# Shaping a nanobody against a cyanobacterial DUF3192 protein

The target was a DUF3192 domain-containing protein from Cyanobacteriota, and the sequence used may represent just one domain of it.

Target sequence: MVAGGSVLALAALLISPNINPDQAQEAEAFTCIRQEQPKSLVSRDQVKKLLDTDLQAPKATVQEFLHAPYCVLSPGKTEAGLPAEREAYPLEFDPQTWLVVLYDGDRYVGYDFRFR

The binder was a nanobody (VHH) of 117 residues.

Starting sequence: QVQLQESGGGLVQAGGSLRLSCKASGIVSNIIATTWYRQAPGKERELVALILIGGGTFTVDSVKGRFTISRDNVQNTVYLEMNNLKPEDTAVYYCNARTSGGRGSYWGQGTQVTVSS

This is the structural model for those sequences.
Amino acid sequence: MVAGGSVLALAALLISPNINPDQAQEAEAFTCIRQEQPKSLVSRDQVKKLLDTDLQAPKATVQEFLHAPYCVLSPGKTEAGLPAEREAYPLEFDPQTWLVVLYDGDRYVGYDFRFR
Amino acid sequence: QVQLQESGGGLVQAGGSLRLSCKASGIVSNIIATTWYRQAPGKERELVALILIGGGTFTVDSVKGRFTISRDNVQNTVYLEMNNLKPEDTAVYYCNARTSGGRGSYWGQGTQVTVSS
Repeated sequence: MVAGGSVLALAALLISPNINPDQAQEAEAFTCIRQEQPKSLVSRDQVKKLLDTDLQAPKATVQEFLHAPYCVLSPGKTEAGLPAEREAYPLEFDPQTWLVVLYDGDRYVGYDFRFR
Repeated sequence: QVQLQESGGGLVQAGGSLRLSCKASGIVSNIIATTWYRQAPGKERELVALILIGGGTFTVDSVKGRFTISRDNVQNTVYLEMNNLKPEDTAVYYCNARTSGGRGSYWGQGTQVTVSS
């Protein structure tokens, strides 16, 4: 009786839903793992400057004009699949959208825009 | 793997209007921003307007109120509606698509806009 109930409970827990790993990563895309500057926002001019910045620029160079991010997100991947640190900046002109800046160590390796 | 094709340029009198089109093909689901740039002879390429994946837009101050950027998701086409054109708007206009993951940037061939006084 007790053994049968425990086996049925364990069998029910062994049913694995088909969770798409990309969906799990997207859900985590907007979860801050560390808050940095709660008042951080980026202007139109700062977005233009980032779009004009060459890849592989030093992180310090990028942060000189973007300043501290609103938060750090969970690590992501570049288009090539390499791991990247992600720093998020809400847009002043469209606050539902975050500019997400990607770094590989000390190197700027890309950007993303995420709509909340 | 995005291909962009601009169209809609031409010769127009000052005060006239044009609508530029940037049709995207290929793997368009990865596009996160589409941007219009222009380059006048002897000058550096400059940003004109952009539209983000979430629908947010902006235009530079020199064309604000005259140019409008928009997107048709069915046609995968971004438009630049240009009104009250001035001779200083004369340039080759390029569209650029940025894809997610930070590596992909794709350019069209450009379309000439010439505004006569």

Residues are numbered sequentially along each chain, not by an antibody scheme. The site on the target drew on helices (E26, R44, V47, K48, L51 and D52), strands (T78, T97 and Y111 through F115) and loops (E79, L91, F93 and D94), mixing aromatic and aliphatic side chains with charged ones.

Every verdict on binding here, like every structure, came from computation rather than measurement. Each mutant was compared with the parent sequence, meaning the best design up to that point.

## The CDR2 loop

The first substitution, L52→N, exchanged a hydrophobic side chain in the binder's CDR2 for a polar amide. The starting design could not be placed reliably on the target, so L52 had no assignable partners. Taken alone, the mutant was predicted to bind less tightly than the parent sequence. Its position was also uncertain, leaving no contacts to explain the result, and leucine stayed.

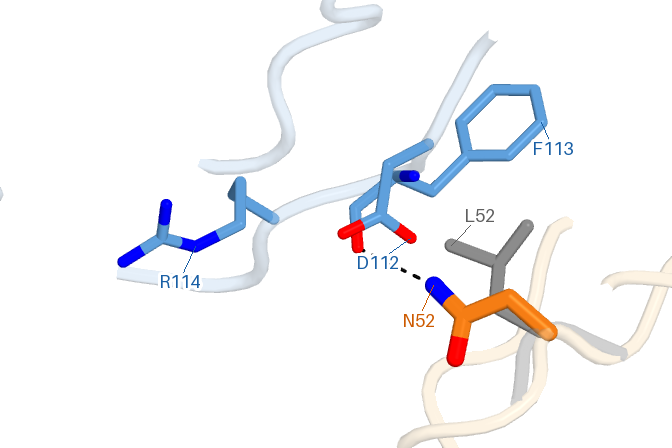
L52→N near target D112, F113 and R114, with the old binder laid onto the new pose, the old side chain in gray, the new one in orange and target residues in blue. These views use one predicted model apiece and draw its polar contacts as dashes; the text goes by what most predictions agree on, which may be fewer bonds.

G54→F put an aromatic ring on a CDR2 glycine whose contacts were likewise unknown. According to the model, it probably impaired binding. Again no dependable pose emerged, so the cause remained open and the starting sequence was kept.

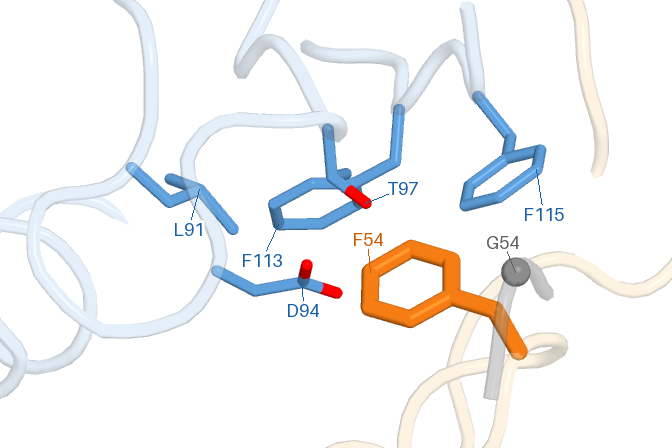
G54→F with target L91, D94, T97, F113 and F115.

## CDR3 and CDR1

G101→L added a branched hydrophobic side chain to CDR3, at another glycine with no established partners. Applied to the parent sequence, it strongly favored predicted binding. The nanobody now took up a defined position, in which L101 just brushed target D22, E26 and R114. Such light contact hardly explained so large a gain, although replacing a flexible glycine may have steadied the loop. This mutant became the parent sequence.

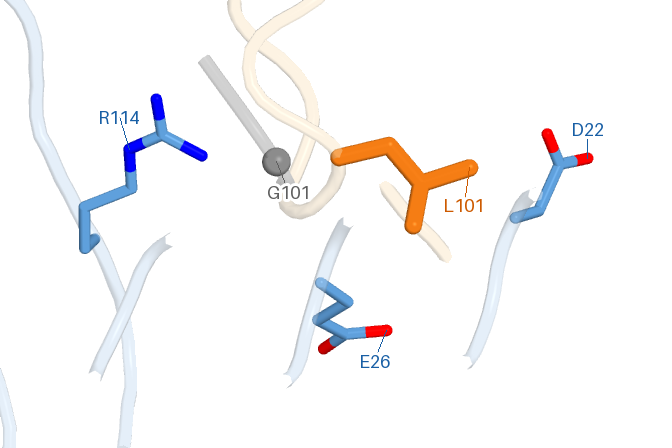
G101→L near target D22, E26 and R114, with the old binder laid onto the new pose.

I32→P altered a CDR1 residue that lay against target F113, R114 and F115. In the model, it rendered the binder stickier toward the target. Proline kept only the contact with F113. Elsewhere, binder G55 gained a backbone hydrogen bond to target D94, while binder S105 lost its hydrogen bond to target E79. Because proline restricts the backbone, it may have shaped CDR1 in a way that let neighboring CDR2 seat better. P32 was carried forward alongside L101.

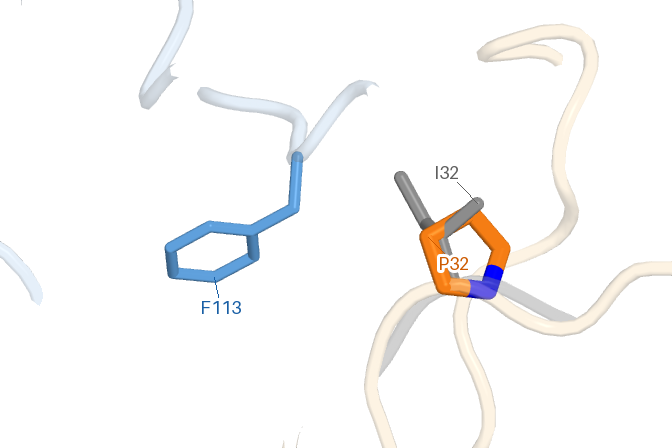
I32→P beside target F113, with the old binder superimposed on the new pose.

## Around target D94, E79 and F115

G54→T introduced a small, beta-branched side chain where the binder's glycine grazed target D94, T97 and F115. Predicted binding under this substitution was severely impaired. The complex lost its defined arrangement, suggesting that the position had little spare room or needed backbone angles most accessible to glycine. Either reading would also fit the earlier phenylalanine result. G54 stayed.

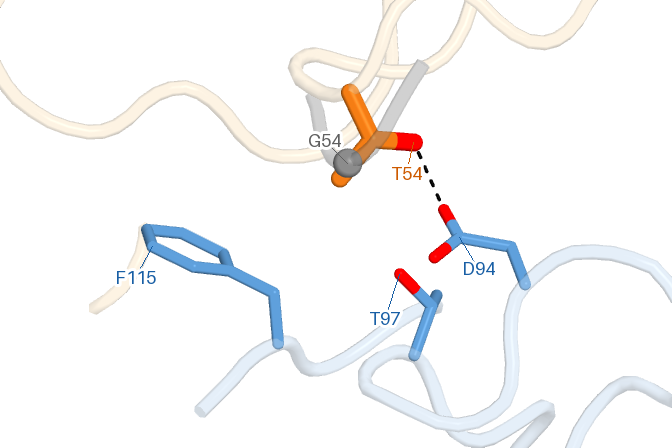
G54→T with target D94, T97 and F115.

S105→K placed a long, positive side chain in CDR3, where serine made only glancing contact with target E79. On its own, this substitution gave a mutant expected to bind much less tightly than the parent sequence. The lysine did rest against E79 and form a salt bridge with it, but the backbone hydrogen bond from binder G55 to target D94 disappeared. A salt bridge must repay the cost of stripping water from both charges, and this one may also have shifted CDR2 out of place. Serine was retained.

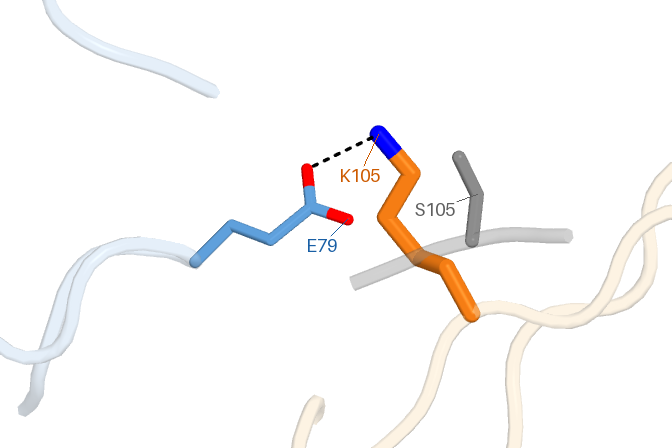
S105→K beside target E79.

G56→R replaced a CDR2 glycine whose backbone was hydrogen-bonded to target D94. Introduced into the parent sequence, it heavily disfavored binding in the calculation. No trustworthy pose remained. Although arginine can pair with aspartate, its bulk or its backbone preferences probably disrupted the loop's close approach to D94. The mutant was set aside.

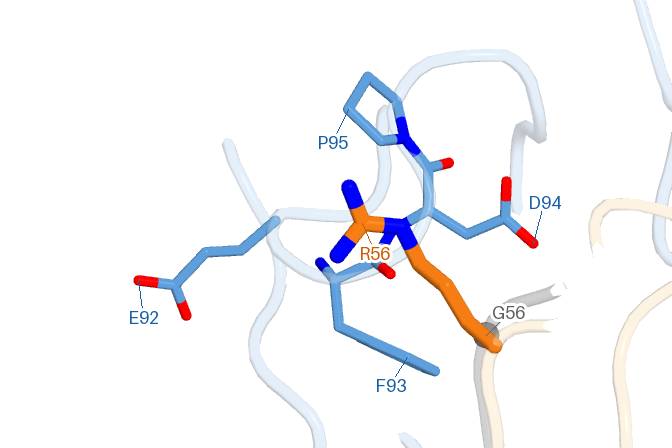
G56→R laid onto the earlier design's pose, near target E92, F93, D94 and P95.

I53→A shortened a CDR2 side chain that packed against target F115. As modelled, it left the binder far less sticky toward the target. Alanine still met F115, binder L101 now leaned on target D22, and binder S105 recovered its hydrogen bond to target E79. Those additions did not compensate, plausibly because a methyl group buries much less of an aromatic ring than isoleucine does. I53 was kept.

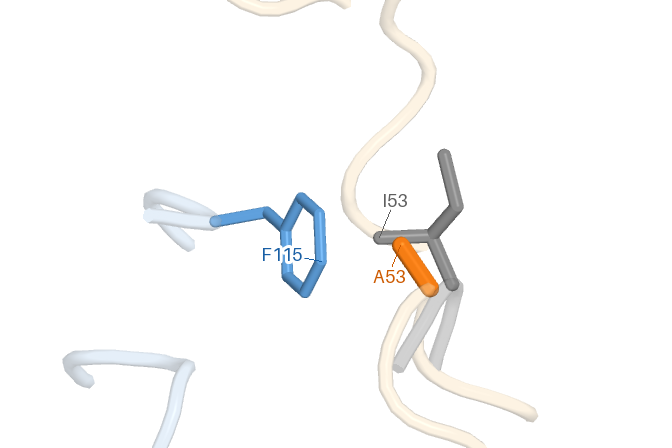
I53→A beside target F115.

G54→L put an aliphatic side chain on the binder glycine that skimmed target D94, T97 and F115. Computed binding was greatly impaired, and the nanobody could no longer be placed with confidence. Aromatic, polar and aliphatic replacements had now all fared worse than glycine, which pointed to a problem with adding bulk here, whatever its chemistry. The parent sequence was unchanged.

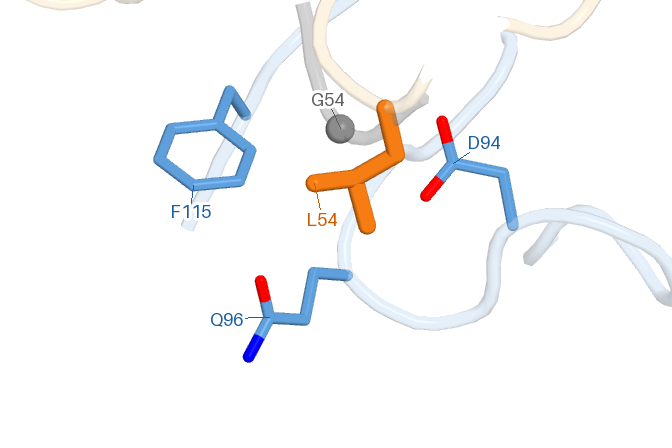
G54→L with target D94, Q96 and F115.

## The CDR2 backbone at target R44 and D94

T57→F changed a CDR2 residue that was hydrogen-bonded through its backbone to target R44. With this substitution, predicted binding to the target was improved. Phenylalanine kept the same bond and added no new target contact, so the contacts did not explain the gain. An effect on the loop's own shape was one possibility. F57 joined P32 and L101 in the parent sequence.

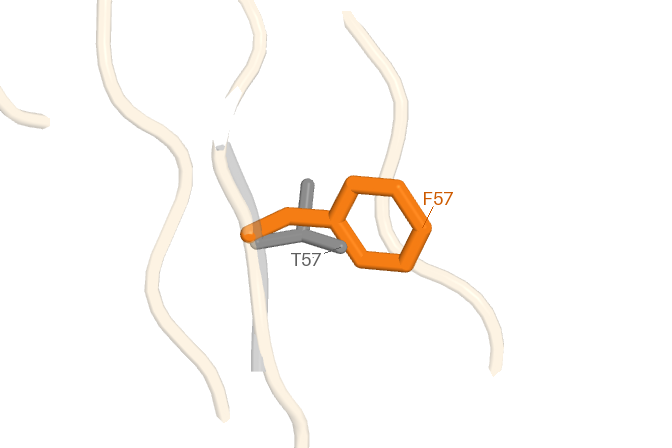
T57→F, with no target residue close enough to be drawn.

G56→R was then made again, this time next to F57, at the glycine whose backbone still bonded to target D94. Taken alone, the mutant was expected to bind far less tightly than the parent sequence. Once more it had no reliable placement. Changing the neighbor had apparently done nothing to help the loop accommodate arginine, and G56 remained.

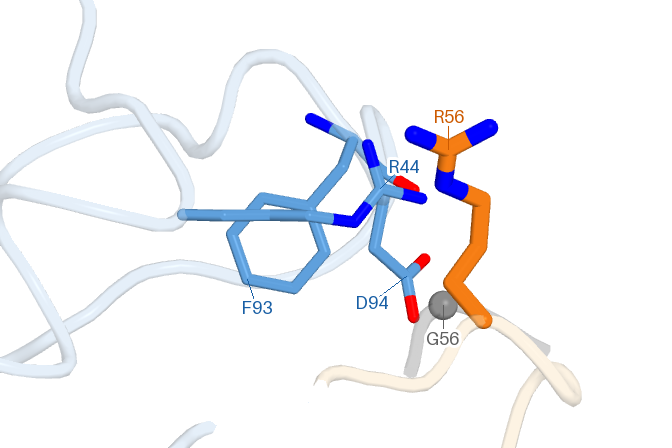
G56→R superimposed on the earlier design's pose, near target R44, F93 and D94.

## CDR3 and CDR2 along the target's helices and strands

S100→G removed the side chain of a CDR3 serine that was hydrogen-bonded to target E26 and, through its backbone, to target R114. By the prediction, it probably made no difference to binding. Glycine lost both bonds and only brushed target D112 and F113, while binder Y37 gained a hydrogen bond to target Y111. Either the new bond offset the losses or the serine's bonds had been worth little. The parent sequence kept S100.

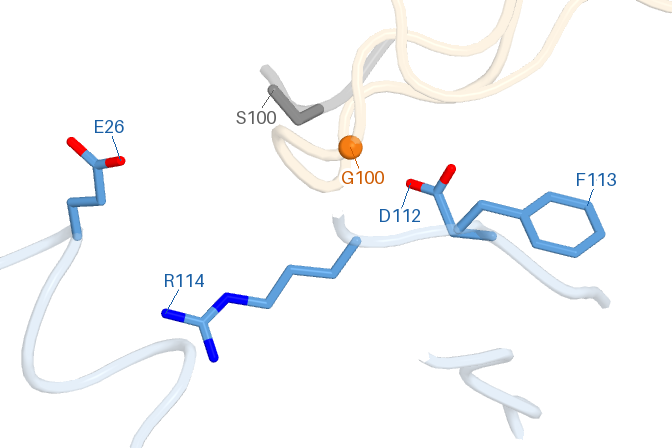
S100→G with target E26, D112, F113 and R114.

F58→M swapped a ring for a flexible chain at a CDR2 position nestled against target R44, V47, K48 and F93. Applied to the parent sequence, it disfavored modelled binding. Methionine still reached the helical residues but lost F93, and the return of the hydrogen bond between binder S105 and target E79 did not make up for it. The broad phenyl ring seemed better suited to spanning the helix and the aromatic loop residue, and it stayed.

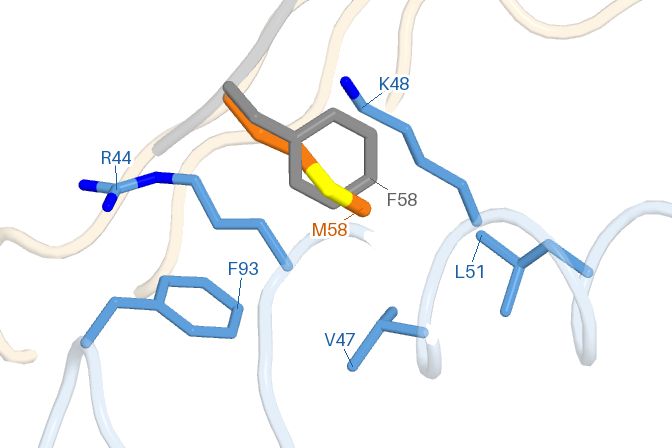
F58→M with target R44, V47, K48, L51 and F93.

S100→V put a small hydrophobic residue in place of the binder serine bonded to target E26 and R114. In the calculation, it made the binder neither appreciably more nor less sticky. Valine rested against E26 without either hydrogen bond. Together with the glycine mutant, this suggested that those bonds contributed little overall, as often happens where water can supply equivalent partners. The substitution was not carried forward.

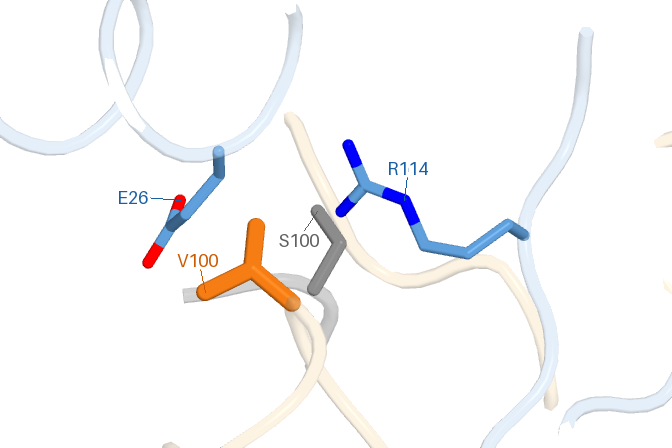
S100→V beside target E26 and R114.

R103→S removed a positive charge from a CDR3 position that had no persistent contact with the target. Predicted binding under this substitution was essentially preserved. Serine found no lasting partner either, so the position probably lay outside the working interface. R103 remained in the parent sequence.

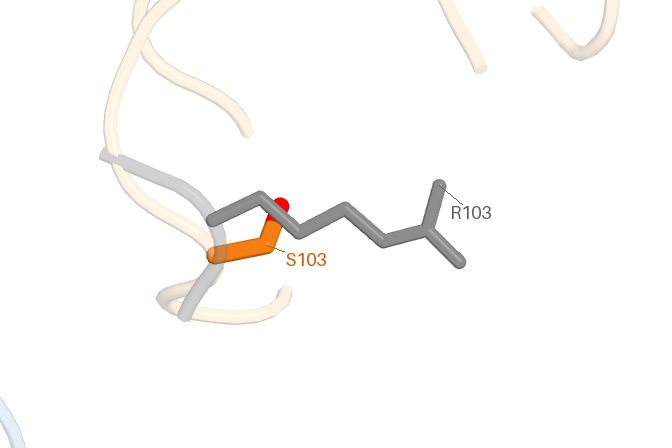
R103→S, with no target residue near enough to be shown.

L50→R introduced a charge at a CDR2 leucine that sat against target F113. Taken by itself, it gave a mutant predicted to bind much less tightly than the parent sequence. The model no longer settled on a pose. A long, charged side chain was probably hard to bury against this hydrophobic surface, and leucine was retained.

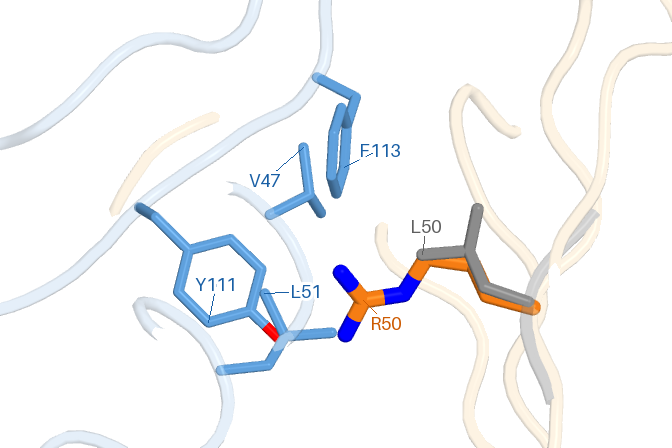
L50→R laid onto the earlier design's pose, near target V47, L51, Y111 and F113.

## The interface as a whole

The best design overall was I32→P/T57→F/G101→L. It was predicted to bind far better than the starting nanobody, and its interface was modelled with confidence.

Final sequence: QVQLQESGGGLVQAGGSLRLSCKASGIVSNIPATTWYRQAPGKERELVALILIGGGFFTVDSVKGRFTISRDNVQNTVYLEMNNLKPEDTAVYYCNARTSLGRGSYWGQGTQVTVSS

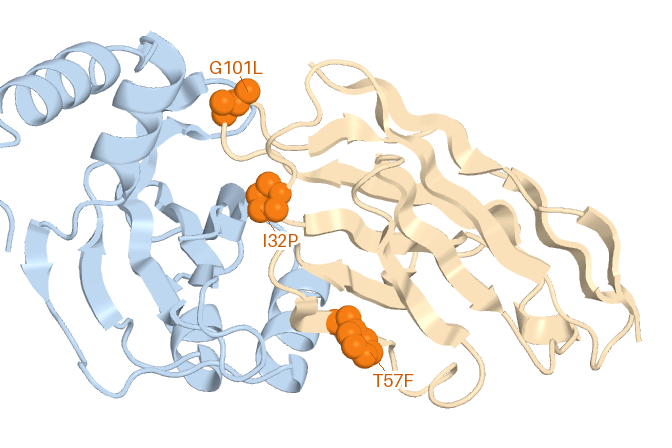
The whole final complex, with the target in pale blue, the binder in pale orange and the side chains that differ from the start as orange spheres.

The predictions favored a binder that covered the target's aromatic residues with hydrophobic side chains, mostly from CDR2. Binder P32, A33, L50 and L52 gathered around target F113, with L52 also reaching target F93, D94 and T97. Binder position 53 did better with isoleucine than with alanine against target F115, and position 58 preferred an aromatic ring linking target F93 to R44, V47 and K48. In the framework, binder L47 met target L51 and binder D61 formed a salt bridge with target K48, while R98 in CDR3 lay against target Y111 and bonded to its backbone. These framework contacts and R98 were not tested by substitution.

Much of the polar recognition ran through the binder's backbone, from G55 and G56 to target D94, from F57 to target R44 and from T59 to target K48. The predictions favored glycine at binder positions 54 and 56, together with proline at 32, phenylalanine at 57 and leucine at 101, perhaps more for loop shape than for direct contact. Positions 100 and 103 tolerated the replacements tried. On the binder, the predictions argued against added bulk at 54, arginine at 50 or 56, asparagine at 52, trimming 53, removing the ring at 58, and lysine at 105, even though that lysine made a salt bridge.